User: I want to learn what makes a nanobody better against bS6, a protein of the bacterial ribosome's small subunit, here from Chloroflexota. These are the two chains, each numbered straight along the sequence shown, not by an antibody scheme.
Target, bS6: MRNYELAFIADPELEEEALEELETKVKGWIESAGGTPGKFDRWGKRRLAYPIKKKSDGYYVFVNVEMPPQAGALIERNLRLSEQILRFMITLQEST
Starting nanobody: EVQLVESGGGLVQPGGSLRLSCAASGFTFSDYSMSWVRQAPGKGLEWVSYISSITGGTNYADSVKGRFTISRDNSKNTLYLQMNSLRAEDTASYYCARDNIRTLDFDVWGQGTLVTVSS

A model of the two together, with the target as the first chain:
Amino acid sequence: MRNYELAFIADPELEEEALEELETKVKGWIESAGGTPGKFDRWGKRRLAYPIKKKSDGYYVFVNVEMPPQAGALIERNLRLSEQILRFMITLQEST
Amino acid sequence: EVQLVESGGGLVQPGGSLRLSCAASGFTFSDYSMSWVRQAPGKGLEWVSYISSITGGTNYADSVKGRFTISRDNSKNTLYLQMNSLRAEDTASYYCARDNIRTLDFDVWGQGTLVTVSS
């Protein structure tokens, strides 16, 4: 078990309920992969440095995840298949 | 002293292939996700491809999916982009970038290598 940060950029046009449903799905993918998700930290809508899926803005969400190293690939598979997620990145977190 | 140096660009015919390389130095390459980004003459930046530091998983822009392959060799601190079935619209300067989604941008860039696809 190690600490990771999952960052994802969601479709900026999602309404609050759709965003909550998306976060619930992501939480479930983390848990199904054997991870423990922390609090979802919403940074909100931001201008993208480059267009993604023809969107010029994105909704940024960050969550700390405690999981075994092999869980990341399973989570990424689900993120890649989601039409509502523009980009994602999992990074290893080290003690601050 | 963090550096990324791209190479392998040049003139190629449509339908041709080209392999780009990016030499990294000054940081622990294996700890960072990496991307290729391109800029066509007179146009804005376009993200091309990404490779995860954690899983080695890859992702591609729709415009290049099925034609380009990103890879890395951590023992050589080198990122690669294999470009097949090249088209005129692939003409651009190609940049290797250290990917950091948290900063809302890439935090380290190379100087770029020009790829020209022309008959």
């Amino acid at each position: 078990m190690r600490n990771y940060e999952l960052a994802f950029i969601a479709d900026p046009e999602l309404e609050e309920e759709a965003l909550e449903e998306l976060e619930t799905k992501v939480k479930g993918w983390i848990e199904s992969a054997g991870g423990t998700p922390g609090k979802f930290d919403r940074w909100g809508k931001r201008r993208l440095a480059y267009p993604i899926k023809k969107k010029s803005d994105g909704y940024y969400v960050f969550v700390n995840v405690e999981m075994p190293p092999q869980a990341g690939a399973l989570i990424e598979r689900n993120l890649r298949l989601s039409e509502q997620i523009l980009r994602f990145m999992i990074t290893l977190q080290e003690s601050t | 002293e963090v550096q990324l140096v791209e190479s392998g660009g040049g003139l190629v015919q449509p339908g041709g292939s080209l392999r780009l390389s990016c030499a990294a130095s000054g940081f622990t390459f294996s700890d960072y996700s990496m991307s290729w980004v391109r800029q066509a003459p007179g146009k804005g930046l376009e993200w091309v491809s990404y490779i995860s530091s954690i899983t080695g998983g890859t992702n591609y822009a729709d415009s290049v999916k099925g034609r380009f392959t990103i890879s890395r060799d951590n023992s050589k601190n080198t990122l690669y982009l294999q470009m097949n079935s090249l088209r005129a619209e692939d003409t651009a300067s190609y940049y290797c970038a250290r990917d950091n989604i948290r900063t809302l941008d890439f935090d380290v860039w190379g100087q770029g290598t020009l790829v020209t696809v022309s008959s």
How does the starting design sit on the target?

Expert: It has no settled position: the modelled complex is too uncertain to say which residues touch. Everything here, structures and verdicts alike, is the output of a computational model judging predicted interfaces, not a laboratory measurement. Each mutant is compared with the incumbent, the best design so far, which for now is the starting nanobody.

User: Take Ile101Val first, in the third binding loop (CDR3). What does it do?

Expert: The predicted effect is negative, so isoleucine stays. The substitution trims a greasy side chain slightly and keeps it nonpolar. Neither version docks with any certainty, so the contacts can't explain the drop.

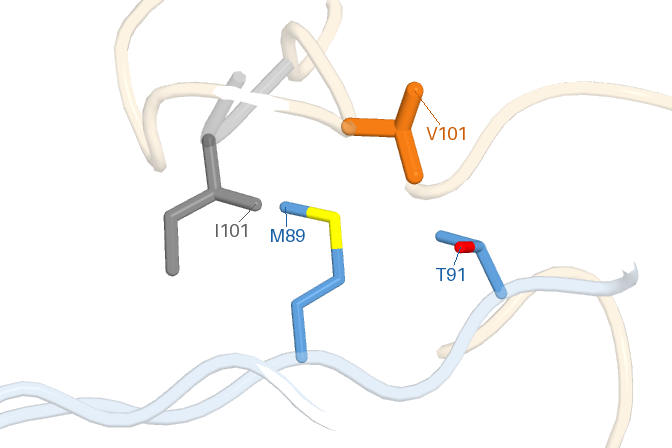
Close-up of Ile101Val, with the old binder laid onto the new pose: old side chain gray, new one orange, and the target's Met89 and Thr91 blue. Throughout, dashed lines are the polar contacts of just the one model drawn; the text counts only contacts that most of the models share.

User: Next is Thr55Ser+Asp99Thr, one substitution in CDR2 and one in CDR3.

Expert: This mutant is a poorer predicted binder than the incumbent, and neither substitution is kept. Position 55 keeps its hydroxyl but loses a methyl group, while position 99 gives up a negative charge. With no reliable pose before or after, nothing shows which one matters.

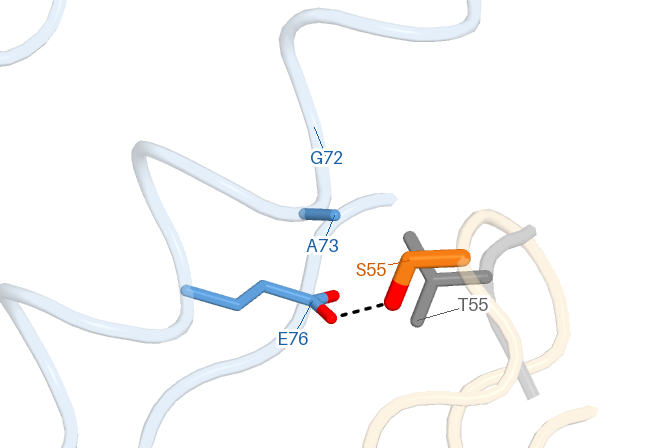
Close-up of Thr55Ser beside the target's Gly72, Ala73 and Glu76.

User: And Tyr50Leu+Gly57Ala, both in CDR2?

Expert: Negative again in the prediction, and the starting design remains the incumbent. Leucine removes an aromatic ring and its hydroxyl at position 50; alanine adds a methyl group at position 57. The docking is still unresolved, so the cause stays open.

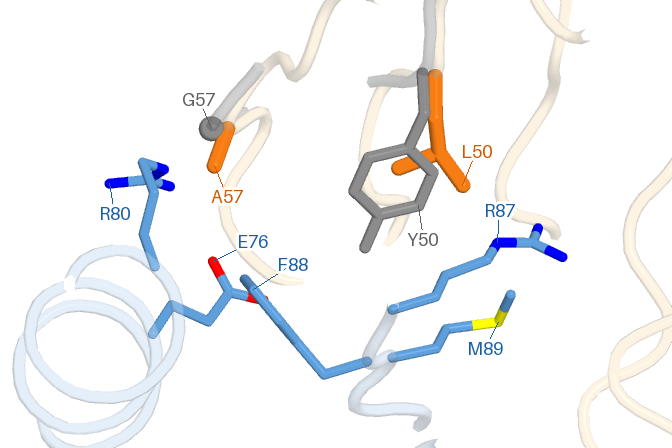
Close-up of Tyr50Leu and Gly57Ala near the target's Glu76, Arg80, Arg87, Phe88 and Met89.

User: Now Ile101Phe+Phe106His, two substitutions in CDR3.

Expert: The predicted effect is positive, and this mutant becomes the incumbent with both substitutions. It also gives the first pose clear enough to read. The binder's Phe101 lies against the target's Ala7, Ile9, Phe62, Arg87, Phe88 and Met89, all on strands, and His106 hydrogen-bonds to and stacks against the target's Tyr50, in a loop. A large aromatic side chain probably suits the mostly nonpolar patch around Phe101. Still, the two changes arrive together, so neither can claim the gain.

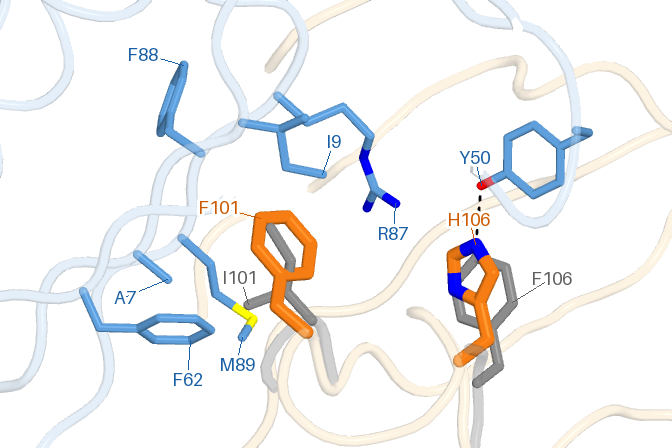
Close-up of Ile101Phe and Phe106His with the target's Ala7, Ile9, Tyr50, Phe62, Arg87, Phe88 and Met89.

User: On that incumbent, what about Asp99Ser+Arg102Tyr, also in CDR3?

Expert: It is a much poorer predicted binder, and the incumbent stands. Before the change, the binder's Asp99 forms a salt bridge with the target's Arg87, while Arg102 forms one with the target's Glu5 and rests on Trp43 and Phe62. In the mutant the docking is no longer dependable. Serine and tyrosine carry no charge to replace those pairings, which may be why the pose falls apart, though the shares of the two substitutions can't be separated.

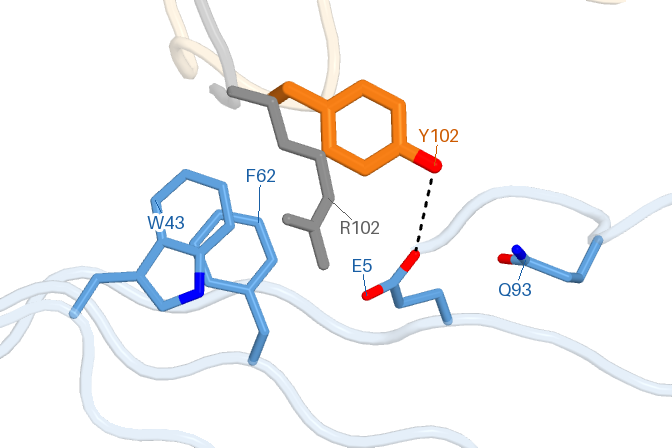
Close-up of Arg102Tyr with the target's Glu5, Trp43, Phe62 and Gln93.

User: Then Ser33Asp+His106Phe, in CDR1 and CDR3. The second restores the original phenylalanine.

Expert: A large negative effect is predicted, so Ser33 and His106 stay. In the incumbent, Ser33 sits against the target's Met89, and His106 has its hydrogen bond and packing with the target's Tyr50. The mutant has no trustworthy pose. Aspartate puts a charge next to a nonpolar methionine, and phenylalanine's side chain cannot hydrogen-bond to Tyr50; either could contribute.

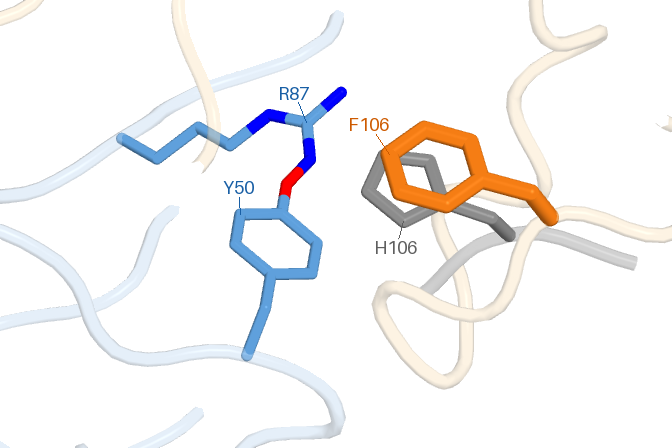
Close-up of His106Phe with the target's Tyr50 and Arg87.

User: How does Thr55Ala+Asp105Asn do, in CDR2 and CDR3?

Expert: Worse than the incumbent, by prediction, so both are dropped. Thr55 starts out against the target's helix at Gly72, Ala73 and Glu76, with a hydrogen bond to Glu76; Ala55 keeps only the Ala73 contact. Asp105 hydrogen-bonds to and packs on the target's Tyr60, and Asn105 retains just the hydrogen bond. The binder's Ile54 gains contact with Gly72 and its Leu104 with Tyr60, evidently not enough to compensate. Alanine has no hydroxyl to offer Glu76, a likely part of the cost.

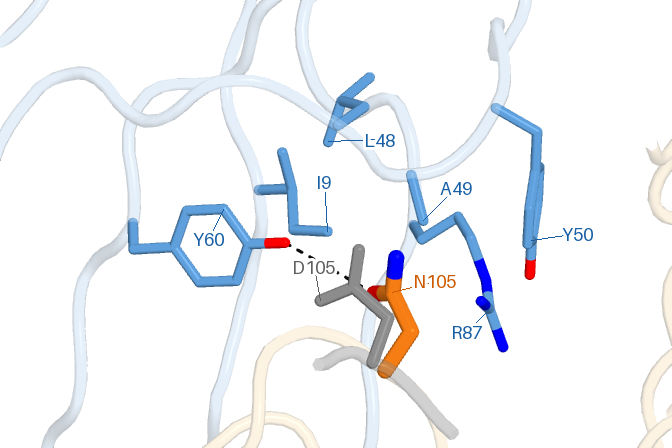
Close-up of Asp105Asn with the target's Ile9, Leu48, Ala49, Tyr50, Tyr60 and Arg87.

User: Try Arg102Lys alone, which keeps the positive charge.

Expert: The mutant is a poorer predicted binder, and arginine stays. Arg102 has its salt bridge with the target's Glu5 and its packing on Trp43 and Phe62; Lys102 is left with a faint touch on Trp43. The binder's Asp105 picks up a salt bridge with the target's Arg87, without rescuing the result. Since lysine is also positively charged, charge alone doesn't explain why the contacts are lost in this pose.

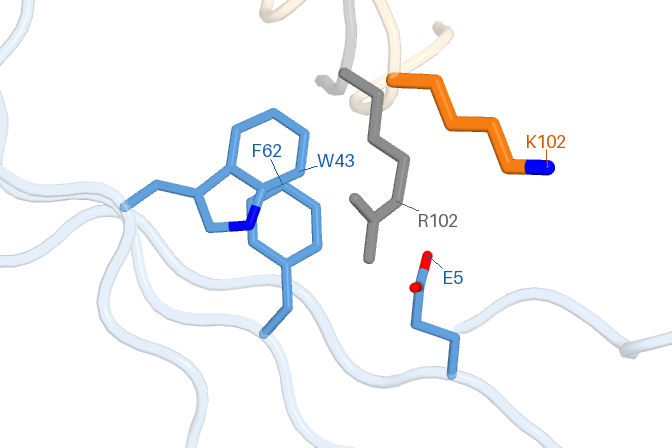
Close-up of Arg102Lys with the target's Glu5, Trp43 and Phe62.

User: Now Thr55Met+Asn100Phe, in CDR2 and CDR3.

Expert: The predicted effect is strongly negative, and the incumbent is unchanged. Thr55 gives up its place on the helix beside Gly72, Ala73 and Glu76, along with its hydrogen bond to Glu76; Asn100 has only a light touch on the target's Met89 to lose. The new pose is too uncertain to read. Methionine is bulkier than threonine and has no hydroxyl, so it may suit this spot poorly, but Asn100Phe could be equally to blame.

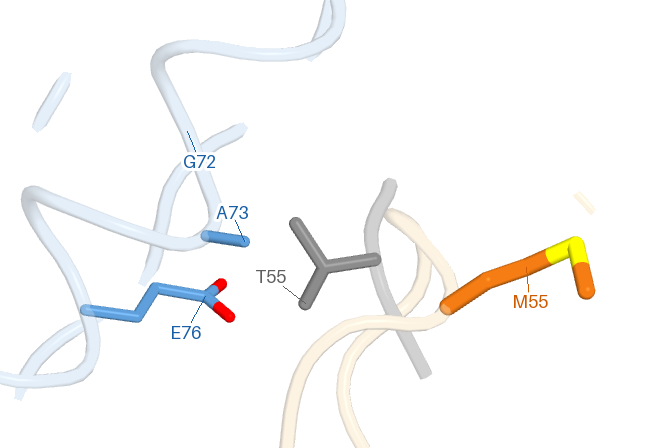
Close-up of Thr55Met with the target's Gly72, Ala73 and Glu76.

User: What of Tyr50Leu+Arg102His, which brings back the leucine in CDR2 with a new partner in CDR3?

Expert: By prediction this is far worse, and neither substitution is carried forward. The binder's Tyr50 brushes the target's Glu76, Arg87, Phe88, Met89 and Ile90, while Arg102 holds its salt bridge with Glu5 and its packing on Trp43 and Phe62. No reliable contacts survive in the mutant. Histidine is shorter than arginine and mostly uncharged at neutral pH, so it is probably a weaker partner for Glu5; what leucine adds to the damage can't be isolated.

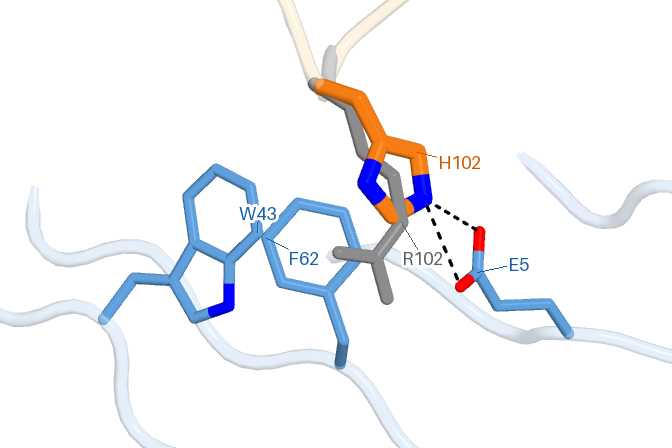
Close-up of Arg102His with the target's Glu5, Trp43 and Phe62.

User: Thr55Ser returns, this time alone and on the current incumbent.

Expert: It is a better predicted binder, so Ser55 joins Phe101 and His106 in a new incumbent. Ser55 keeps the hydrogen bond to the target's Glu76 and the contact with Ala73, giving up threonine's packing on Gly72 and Glu76. The neighboring Ile54 of the binder now covers those same two residues. Perhaps the smaller serine leaves room for Ile54 to settle on the helix while its hydroxyl still serves Glu76.

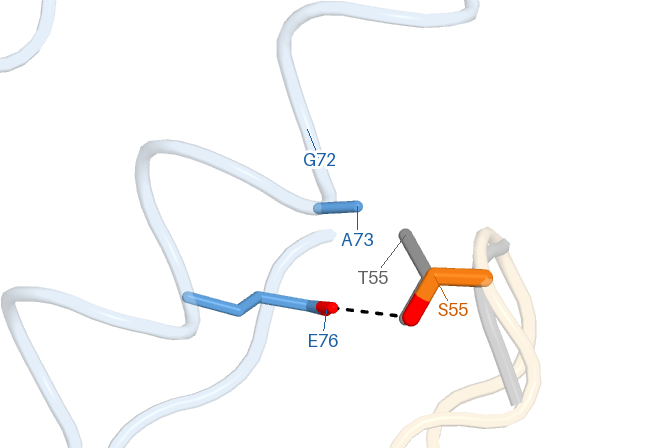
Close-up of Thr55Ser with the target's Gly72, Ala73 and Glu76.

User: Two positions earlier in CDR2, what does Ser53Asn do?

Expert: The predicted effect is negative, and large; Ser53 stays. Serine grazes the target's Ile90 and Thr91, on a strand, and asparagine still grazes Ile90. The binder's Leu104 even gains packing on the target's Arg46. Such small shifts don't account for so big a fall.

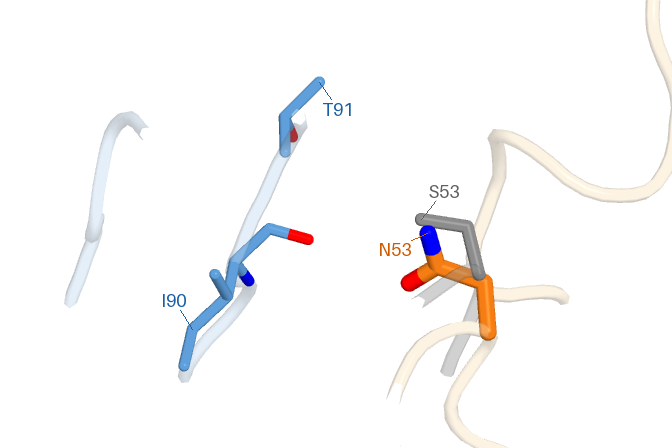
Close-up of Ser53Asn with the target's Ile90 and Thr91.

User: And Ser53Asp at the same position?

Expert: Another much poorer predicted binder, leaving the incumbent as it was. The light contacts with Ile90 and Thr91 give way to a pose that can't be trusted. Aspartate and asparagine are both larger than serine, so limited space here is one plausible reading of both results; aspartate's charge may add to the problem.

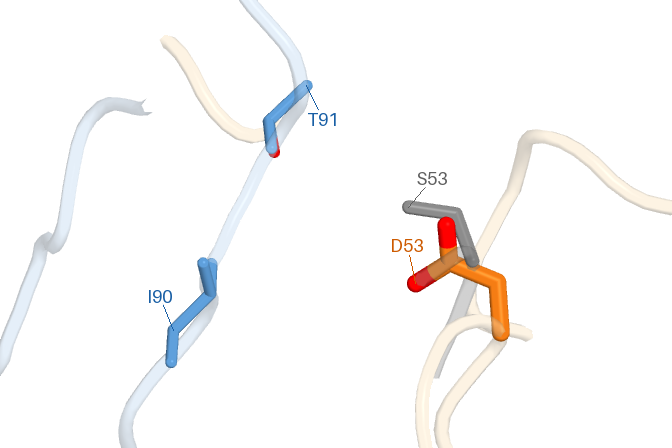
Close-up of Ser53Asp with the target's Ile90 and Thr91.

User: Next door, Ser52Asp?

Expert: This mutant falls well below the incumbent in the prediction, so Ser52 is kept. Ser52 hydrogen-bonds to the target's Glu76, and with aspartate the docking becomes unclear. Aspartate and glutamate are both normally negative, so repulsion is the likely trouble.

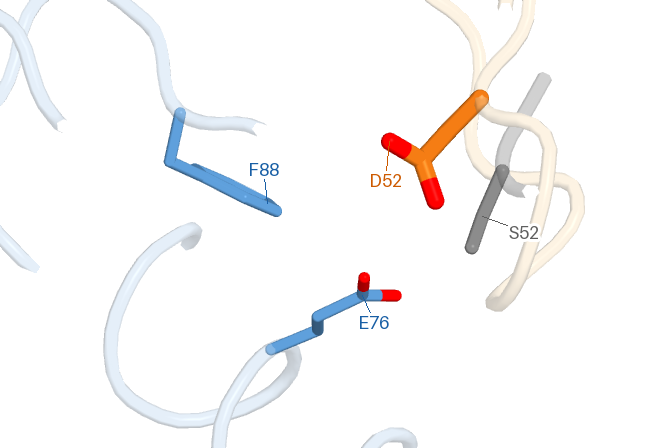
Close-up of Ser52Asp with the target's Glu76 and Phe88.

User: Now Asp99Asn+Arg102Lys, in CDR3. The lysine is back, alongside a change at position 99.

Expert: The predicted effect is positive, and both substitutions enter the incumbent. Asn99 loses the salt bridge with the target's Arg87 and only skims Met89. Lys102, however, now makes the same contacts as Arg102: the salt bridge with Glu5 and the packing on Trp43 and Phe62. Elsewhere on the binder, Trp47 reaches Arg87, Tyr50 packs on Met89 and Asp105 on Ala49, while Ser35 loses a hydrogen bond to Arg87. Perhaps these new contacts outweigh the lost ones. Lysine alone has a negative effect earlier, but that test has Thr55 as well as Asp99, and Asp99Asn is never seen alone, so the credit stays shared.

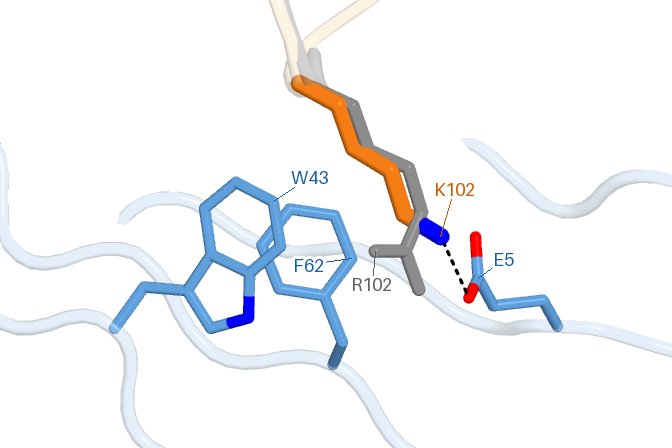
Close-up of Arg102Lys with the target's Glu5, Trp43 and Phe62.

User: And Lys102Val on this incumbent?

Expert: Far worse, the model predicts, so Lys102 remains. Its salt bridge with Glu5 and its packing on Trp43 and Phe62 give way to an unreliable pose. Valine is short and uncharged, so it cannot pair with Glu5, which probably explains much of the loss.

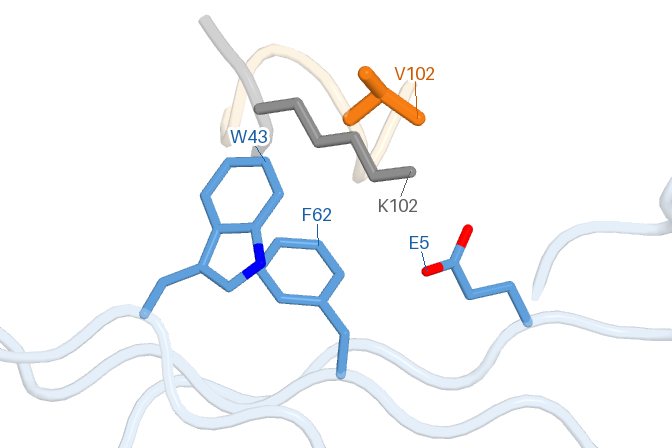
Close-up of Lys102Val with the target's Glu5, Trp43 and Phe62.

User: Which design ends up best, and how does it differ from the start?

Expert: The best is the incumbent from Asp99Asn+Arg102Lys. It carries Thr55Ser, Asp99Asn, Ile101Phe, Arg102Lys and Phe106His, and is a far better predicted binder than the starting design. Its modelled interface is held with moderate confidence, and whether it really binds is unknown.
Final nanobody: EVQLVESGGGLVQPGGSLRLSCAASGFTFSDYSMSWVRQAPGKGLEWVSYISSISGGTNYADSVKGRFTISRDNSKNTLYLQMNSLRAEDTASYYCARNNFKTLDHDVWGQGTLVTVSS

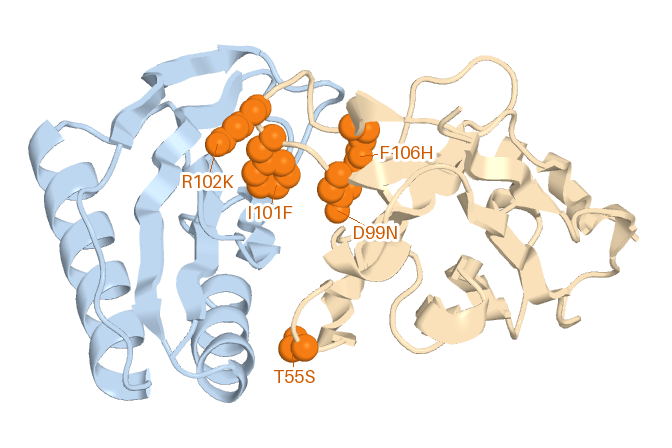
The whole final complex, target pale blue and binder pale orange, with the side chains that differ from the start as orange spheres.

User: So what does this target want from a binder?

Expert: The predictions favor a CDR3 that covers the strands and a CDR2 that lies along the helix. At position 101 they favor a large aromatic: Phe101 fills the nonpolar patch from Ala7 and Ile9 to Phe88 and Met89, though it is tested only together with His106. Position 102 wants a long, positively charged side chain for Glu5 that can also rest on Trp43 and Phe62. Valine fails there alone, and tyrosine and histidine fail in pairs; whether arginine or lysine is preferred seems to depend on the surrounding residues. His106 suits the target's Tyr50, and Asp105 hydrogen-bonds to Tyr60 and the backbone of Ala49, but neither position is tested alone.

In CDR2, small hydroxyl side chains do best near Glu76. Ser52 and Ser55 both hydrogen-bond to it, and Ile54 spreads over Tyr4, Gly72, Glu76, Ile90 and Thr91. Keep Ser53 small, and avoid adding negative charge at 52 or 53. Keeping Tyr50 looks sensible too, though leucine there is tested only in pairs. Position 99 is the least settled: serine and threonine appear in losing pairs and asparagine in a winning one, so its own effect remains open.